Q: A tryptophan lies on a strand of this site, with hydrophobic side chains and positive charges nearby. The target is a carboxypeptidase regulatory-like domain-containing protein from Moraxellaceae, possibly a single domain of it, and the binder is a 91-residue minibinder.

Target sequence: MELLMIIGIYYGQLSAGYIAGSGDGIVTVQGKPASRKIWLLNANTMVVEQIVTSLKNGHYLFMGLDPNKKYLVMVRDYKREYEPFVWDYLTPSDDLTIAEQQALRLSWQTN

Starting binder sequence: SANERAARVLLAVGRDFLKDDPEQVALFEEFATNALRLGDEMDIEDLLDLFAVAINRVAGKTRPRMTLKELIRLARAAAKEYGGVEFASAQ

Here is the predicted structure of the unmutated complex.
């Protein structure tokens, strides 16, 4: 059926690339994990593509990214004492399925 | 809205900062247009941080880094030039 094939093609074009803040890449404030608003920008165009909030344990997840694009992640300093923190020119990971990415995010929420 | 006016002031500051490189200006304007679509989802502090990051990313090593303090200084000066553009609510 043409509709089912069109839906399959559209779904297959959705990117499973992701950027996860875990390990040394969690959001911290003064060295402590924190919940903060995080901006994801396309590193080449600087277009803001997503905004998420990190968990209190500093973990965060951007899903639906294109593994062939470069991204920039920004976190602000609420006190305006320091420059915003930036992870520049990131390549999304693509080694997990969407379901596995969702499971990863849920695992952070139980810790 | 107040945030749209603030974003336009910051756009003007960044445009002037990058003015010698039309490709950099065009990239920055695309960023600023996208940021304006976010409207009141951001407060002024979000706008300052986001614009500072974008200015520096677009300029790269072609210019000294724009600090937040310098951006705020330039934004205040530019706000006076636009007449009536305020970063605080009007009274």
């Amino acid at each position: 059926m043409e509709l089912l094939m069109i839906i399959g093609i559209y779904y297959g074009q959705l990117s499973a690339g992701y950027i996860a803040g875990s390990g040394d890449g969690i959001v911290t404030v003064q060295g402590k994990p924190a919940s903060r608003k995080i901006w994801l920008l396309n590193a080449n165009t600087m277009v803001v593509e997503q905004i998420v909030t990190s968990l209190k344990n500093g973990h965060y997840l951007f899903m639906g990214l294109d593994p062939n694009k470069k991204y920039l992640v920004m976190v602000r300093d609420y006190k305006r004492e320091y420059e915003p923190f930036v992870w520049d020119y990131l390549t999304p990971s693509d080694d997990l399925t969407i379901a596995e990415q969702q499971a990863l995010r849920l695992s952070w929420q139980t810790n | 809205s107040a945030n749209e006016r603030a974003a336009r002031v910051l756009l003007a500051v960044g445009r002037d900062f990058l003015k010698d490189d039309p490709e950099q200006v065009a990239l920055f304007e695309e960023f600023a247009t996208n940021a304006l679509r976010l409207g009141d989802e951001m407060d002024i502090e979000d706008l300052l941080d986001l614009f500072a990051v974008a200015i520096n990313r677009v300029a790269g090593k072609t210019r000294p880094r724009m600090t937040l303090k310098e951006l705020i200084r330039l934004a205040r000066a530019a706000a006076k030039e636009y007449g009536g553009v305020e970063f605080a609510s009007a009274q």

How do the two fit together?

A: All structures and changes in binding here are computed predictions, unconfirmed by measurement. The tryptophan is target W39. Binder helix 3 runs across it and over target L41, L72, M74 and V86, while acidic binder residues pair with target K37, R76 and R80. Helix 2 lies along the target loop carrying M46, V47 and V48. Each design is compared with the baseline, the best sequence up to that point.

Q: What does D49A do in binder helix 3?

A: It ranks better and becomes the baseline. The aspartate forms salt bridges with target R76 and R80. Alanine gives these up but still rests against target M74, R76 and P84, and the backbone of binder A88 gains a hydrogen bond to target R80. Burying a carboxylate in this partly nonpolar spot may cost more than its salt bridges repay.

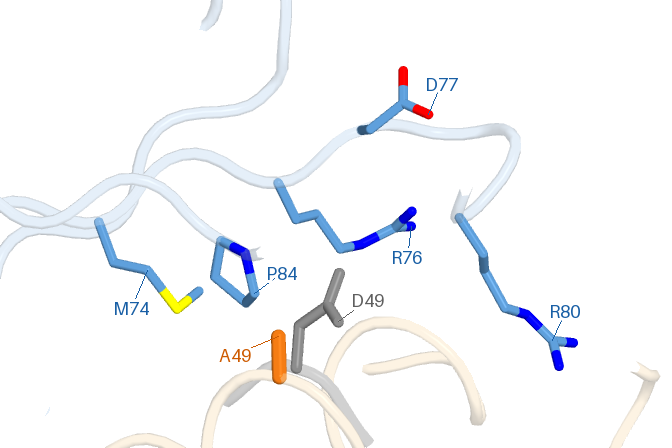
D49A beside target M74, R76, D77, R80 and P84, with the old side chain gray, the new one orange and target residues blue. In every panel, a dashed line is a polar contact in that particular model; the text goes by what most predictions agree on, which may be fewer bonds.

Q: And A49I, at the same position?

A: Predicted binding is greatly reduced, so alanine stays. The model cannot place this binder reliably, which leaves no new contacts to compare. A branched side chain plausibly does not fit where alanine meets target M74, R76 and P84.

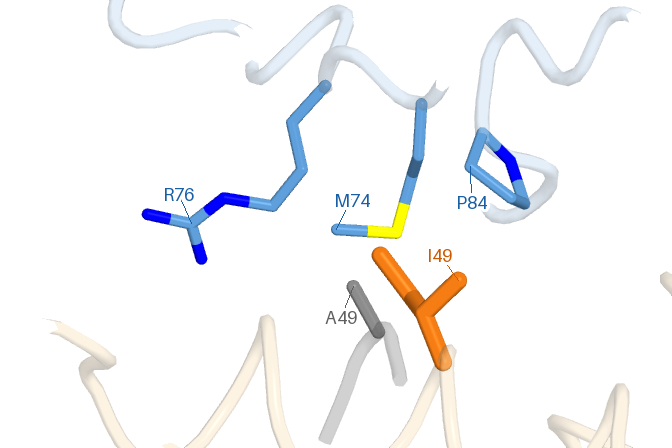
A49I with target M74, R76 and P84.

Q: How does A54V fare, further along helix 3?

A: It is predicted to be strongly advantageous and joins D49A in the baseline. Alanine only grazes target M46, whereas valine packs against it. The added methyl groups probably fill a gap beside this hydrophobic side chain.

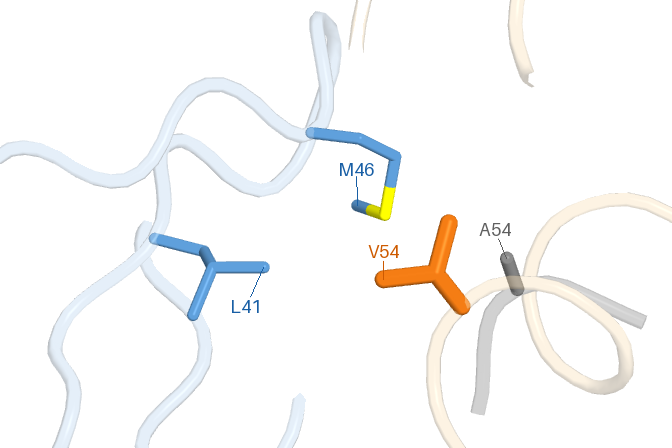
A54V near target L41 and M46.

Q: What about D46P, early in helix 3?

A: This design ranks far worse. Binder D46 forms salt bridges with target K37 and R76 and leans on W39; proline keeps only the tryptophan contact. The links from binder E41 to target K37 and from binder D43 to target R76 also disappear. Losing this polar network is the likely cause, and proline may strain the local backbone too.

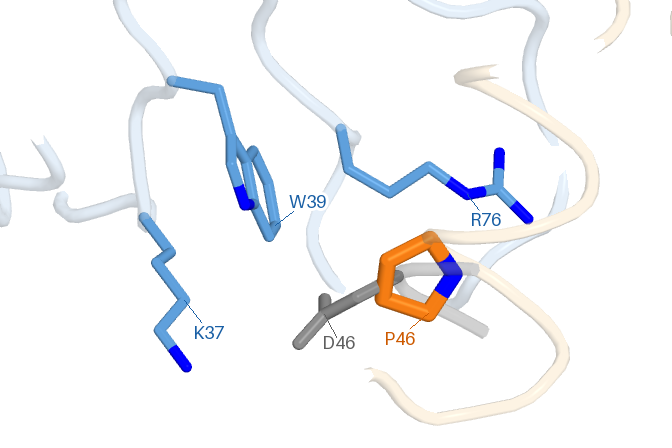
D46P with target K37, W39 and R76.

Q: In helix 2, what follows from N34Y?

A: A large drop in predicted binding. Binder N34 touches target V47 and hydrogen-bonds to the backbone of V48. Tyrosine lies against target T45 and V47 but lacks that bond, which suggests that extra surface contact is a poor replacement for it.

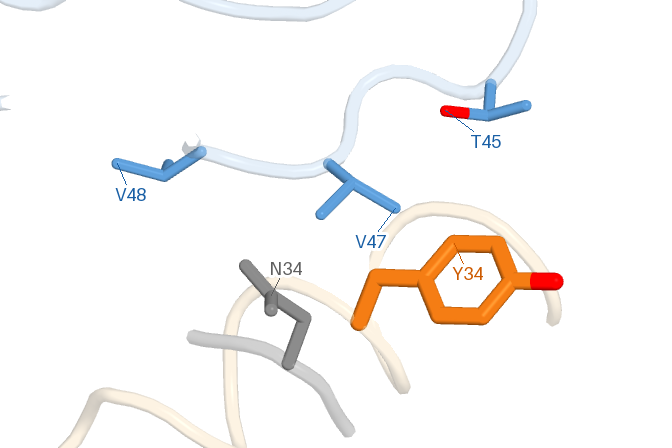
N34Y alongside target T45, V47 and V48.

Q: How does L50V, in the middle of helix 3, compare?

A: It ranks worse. Leucine nestles against target W39, L41 and M74, while the shorter valine scarcely reaches W39 and M74. Both are hydrophobic, so the difference appears to lie in having the length to fill this patch.

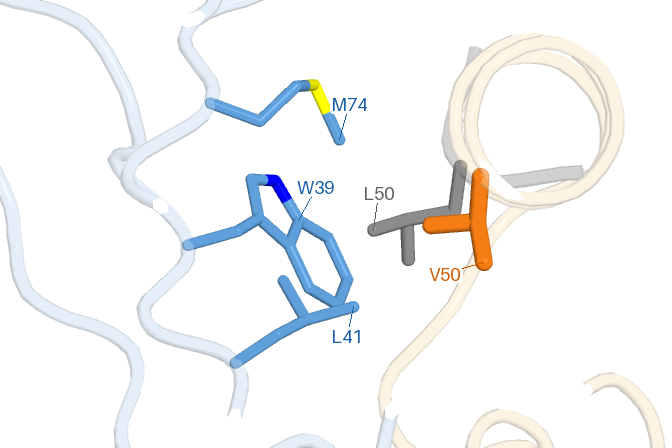
L50V facing target W39, L41 and M74.

Q: What happens with A88P, in the loop near the binder's C-terminus?

A: Predicted binding is improved, and the baseline now carries D49A, A54V and A88P. Alanine has no lasting contact with the target, but proline settles against target R80. Its ring offers a nonpolar surface to the arginine's long side chain and may also stiffen the binder's tail.

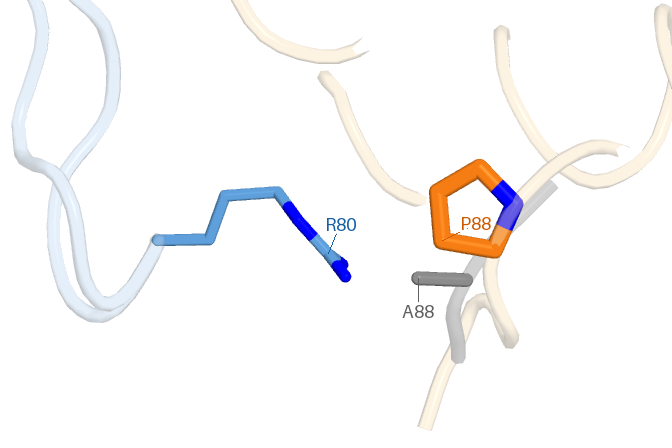
A88P next to target R80.

Q: And L27E, in helix 2?

A: The substitution is predicted to be severely damaging. Leucine rests on target T45, whereas glutamate finds no stable partner. Binder F31 and N34 engage T45 instead, and binder L50 loses its packing with target W39, L41 and V48. The leucine may help seat helix 2 in a way that suits the rest of the interface.

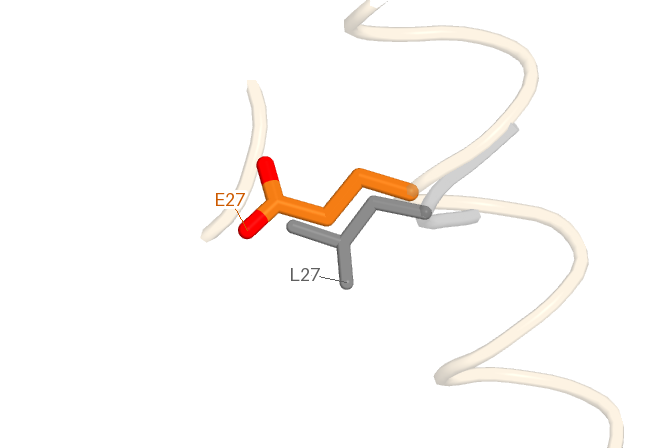
L27E, with the old binder overlaid on the new pose and no target residue near enough to draw.

Q: What is the effect of V58N, late in helix 3?

A: Predicted binding is reduced. Either side chain only brushes target M46, so the local contacts do not explain the result. Elsewhere, binder L27, M42 and R57 lose touch with target T45, W39 and L72, respectively, so the effect could be indirect.

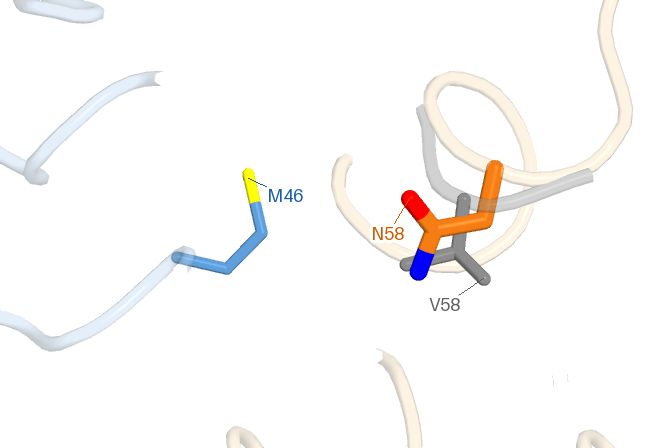
V58N near target M46.

Q: How about M42W, in the loop between helices 2 and 3?

A: It ranks worse than the baseline. Methionine contacts target W39, and tryptophan extends that contact to V48 and I51. However, binder L50 comes away from target L41 and V48. The bulky ring may gain its contacts at the expense of the neighboring fit.

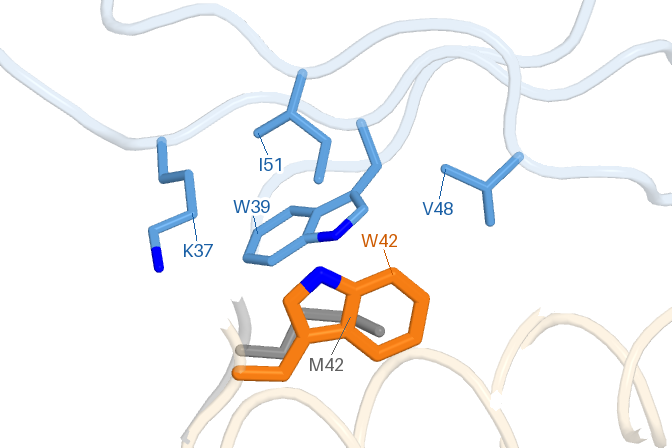
M42W with target K37, W39, V48 and I51.

Q: What does N34Y do now that the baseline includes A88P?

A: It again ranks far worse. Tyrosine keeps the contact with target V47 and forfeits the hydrogen bond to the V48 backbone. Binder L27, L50 and V54 also lose packing with target T45, L41 and M46, respectively, as though the ring disturbs the fit along the target loop.

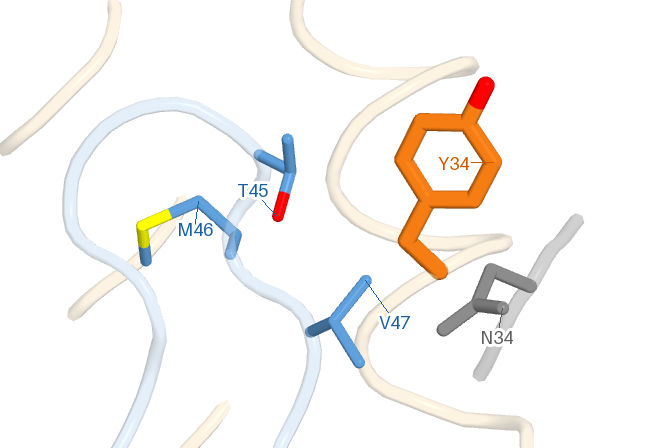
N34Y with target T45, M46 and V47, the old binder overlaid on the new pose.

Q: Where does L27N rank?

A: Far worse than the baseline. Like glutamate, asparagine fails to keep leucine's contact with target T45, and binder L50 separates from target W39 and L41. Since asparagine is neutral, charge alone cannot account for both results. The missing hydrophobic contact is the likelier common cause.

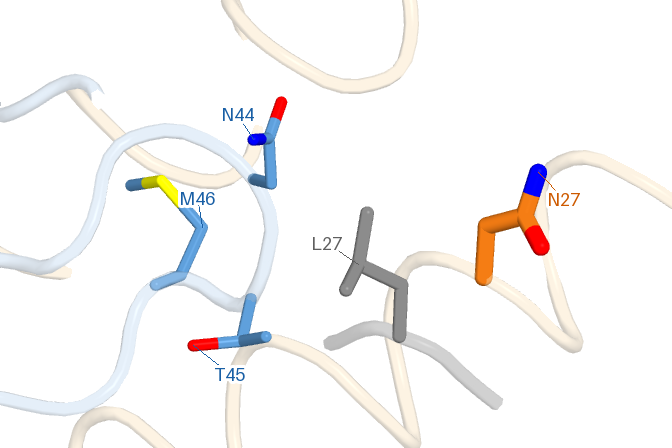
L27N near target N44, T45 and M46.

Q: What comes of E45R, at the start of helix 3?

A: Predicted binding is sharply reduced. Glutamate forms a salt bridge with target R80, while arginine puts a positive charge close to target R76, and the binder shifts on the target. Trading attraction for repulsion probably drives the change.

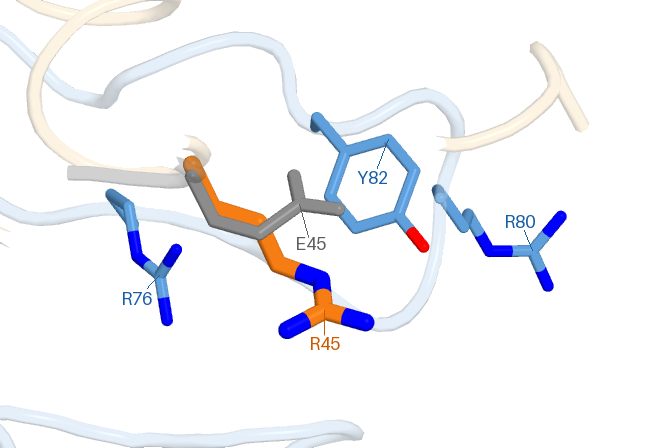
E45R with target R76, R80 and Y82.

Q: And M42G, back in the connecting loop?

A: It is predicted to be tolerated, ranking about the same, and the baseline keeps methionine. Glycine makes only glancing contact with target K37 and W39, while binder E45 and D46 gain packing against target R76. The methionine's contact with W39 thus seems dispensable. Binder L50 loses the same contacts as with M42W, so that design's drop may owe more to bulk than to those losses.

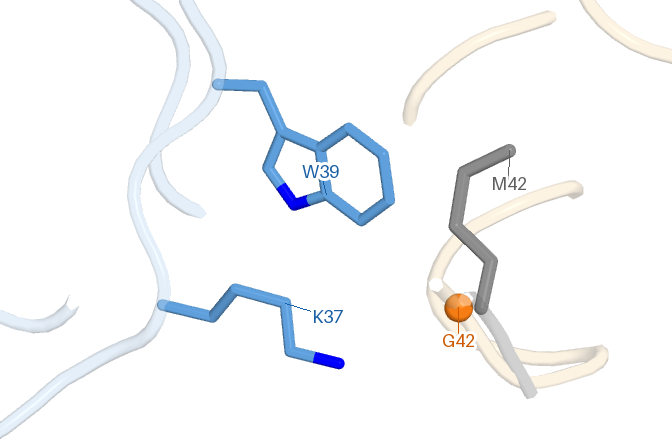
M42G beside target K37 and W39.

Q: How does N34S turn out?

A: Predicted binding is essentially unchanged, and asparagine stays in the baseline. Serine preserves the hydrogen bond to the backbone of target V48 and touches both V47 and V48. Taken with the tyrosine designs, this suggests that the position needs a compact side chain able to make that bond.

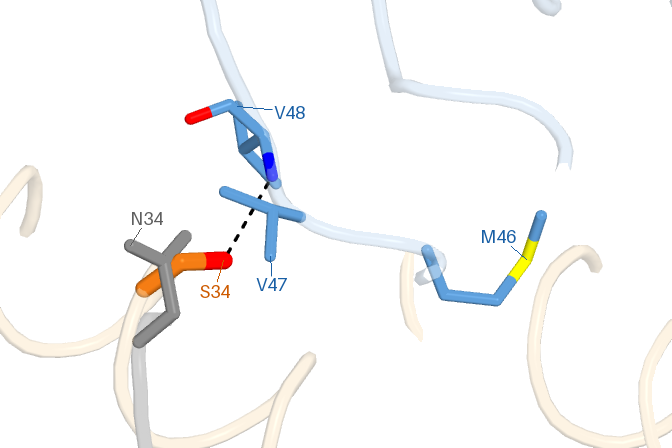
N34S alongside target M46, V47 and V48.

Q: What about V53Y, in helix 3?

A: The design ranks far worse. Valine sits among target L72, M74, P84 and V86. Tyrosine touches all of these and M46 as well, but the binder moves, and its L50 loses target L41 and V48. The hollow seems too small to take an aromatic ring without displacing the helix.

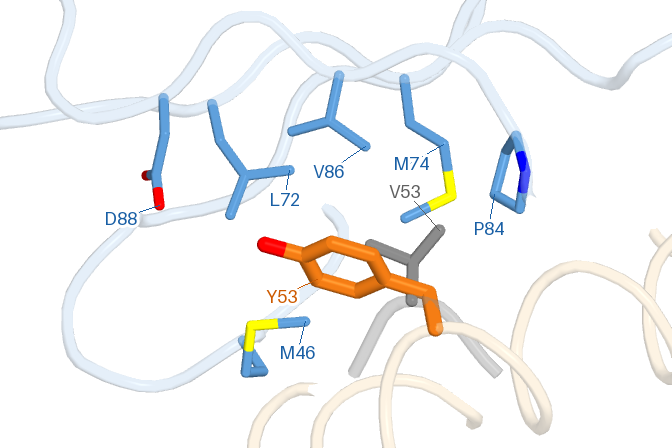
V53Y among target M46, L72, M74, P84, V86 and D88.

Q: Returning to binder position 49, what does A49M do?

A: It is predicted to be damaging. Methionine retains alanine's contacts with target R76 and P84 and adds Y82. Meanwhile, binder E45 stops packing against target R80, and binder L68 loses its packing and backbone hydrogen bond with target E83. With aspartate, isoleucine and methionine all ranking below alanine, space here appears limited.

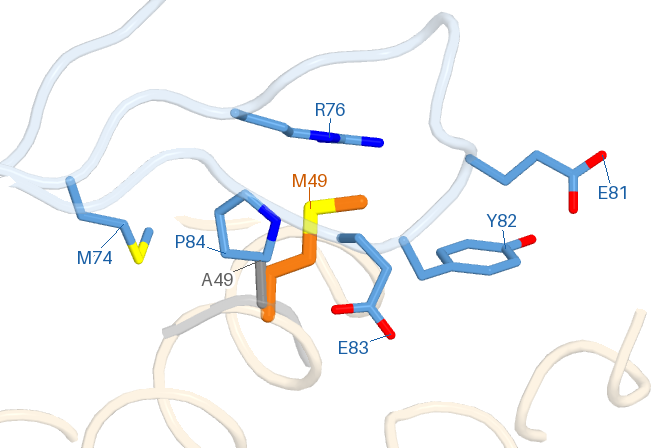
A49M with target M74, R76, E81, Y82, E83 and P84.

Q: How does G39L fare in helix 2?

A: It ranks far worse. Neither residue makes sustained contact with the target, so direct contacts offer no explanation. Binder L27 loses target T45, and binder V53 loses target P84 and V86. One possibility is that leucine alters how the binder's own helices fit together.

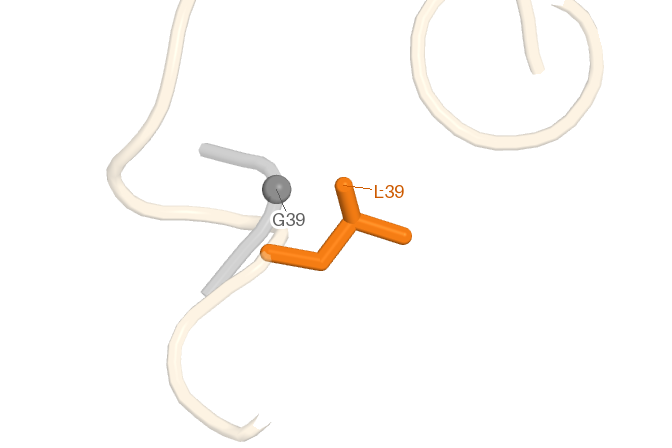
G39L, with no target residue close enough to be shown.

Q: And D46E, in helix 3?

A: Predicted binding is greatly reduced. Glutamate keeps the salt bridge to target K37 and the contact with W39, but loses the bridge to R76, which pairs with binder E45 instead. The charge is the same, so the extra methylene probably spoils the geometry that lets aspartate reach both basic residues.

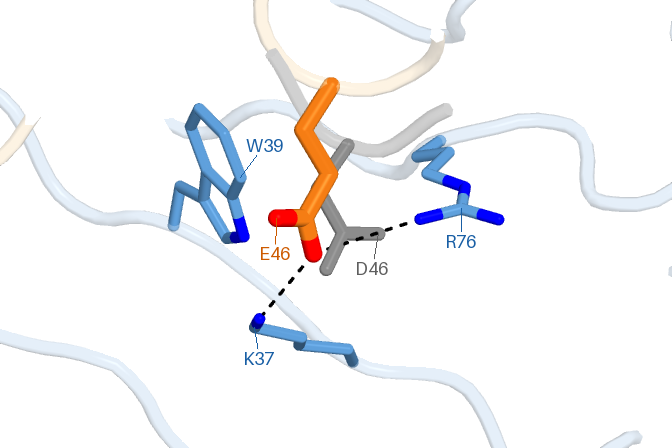
D46E with target K37, W39 and R76.

Q: Which design is best overall?

A: The one carrying D49A, A54V and A88P. It ranks far better than the start, and its interface is predicted with confidence.

Final binder sequence: SANERAARVLLAVGRDFLKDDPEQVALFEEFATNALRLGDEMDIEDLLALFAVVINRVAGKTRPRMTLKELIRLARAAAKEYGGVEFPSAQ

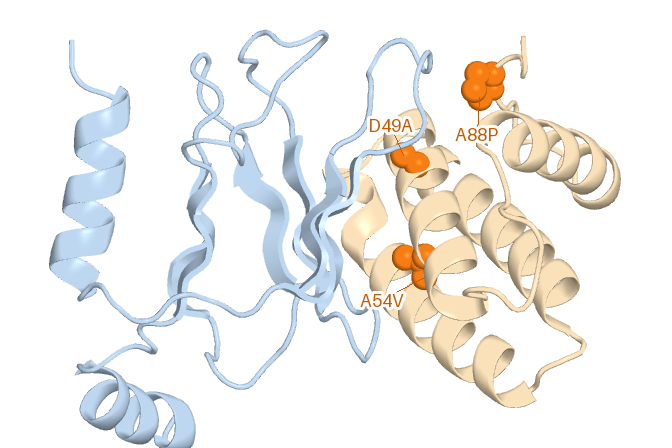
The whole final complex, with the target pale blue, the binder pale orange and the side chains changed by D49A, A54V and A88P as orange spheres.

Q: What does this target want from a binder?

A: The predictions favor a closely sized hydrophobic face on binder helix 3: alanine at 49, leucine at 50 to reach target W39, L41 and M74, valine at 53 beside target L72 and V86, and valine at 54 against target M46. Next to that face they favor precisely placed acids, with binder E45 meeting target R80 and binder D46 bridging target K37 and R76.

On helix 2, they favor leucine at 27 against target T45, and asparagine or serine at 34 to bond with the target backbone. Proline suits binder position 88 beside target R80, while position 42 accepts methionine or glycine.

They argue against bulky replacements at binder positions 34, 39, 42, 49 and 53, polar residues at 27, asparagine at 58, a positive charge at 45, a shorter side chain at 50, and proline or glutamate at 46. A larger side chain seems to help where it fills an open gap, and to hurt where it displaces its neighbors.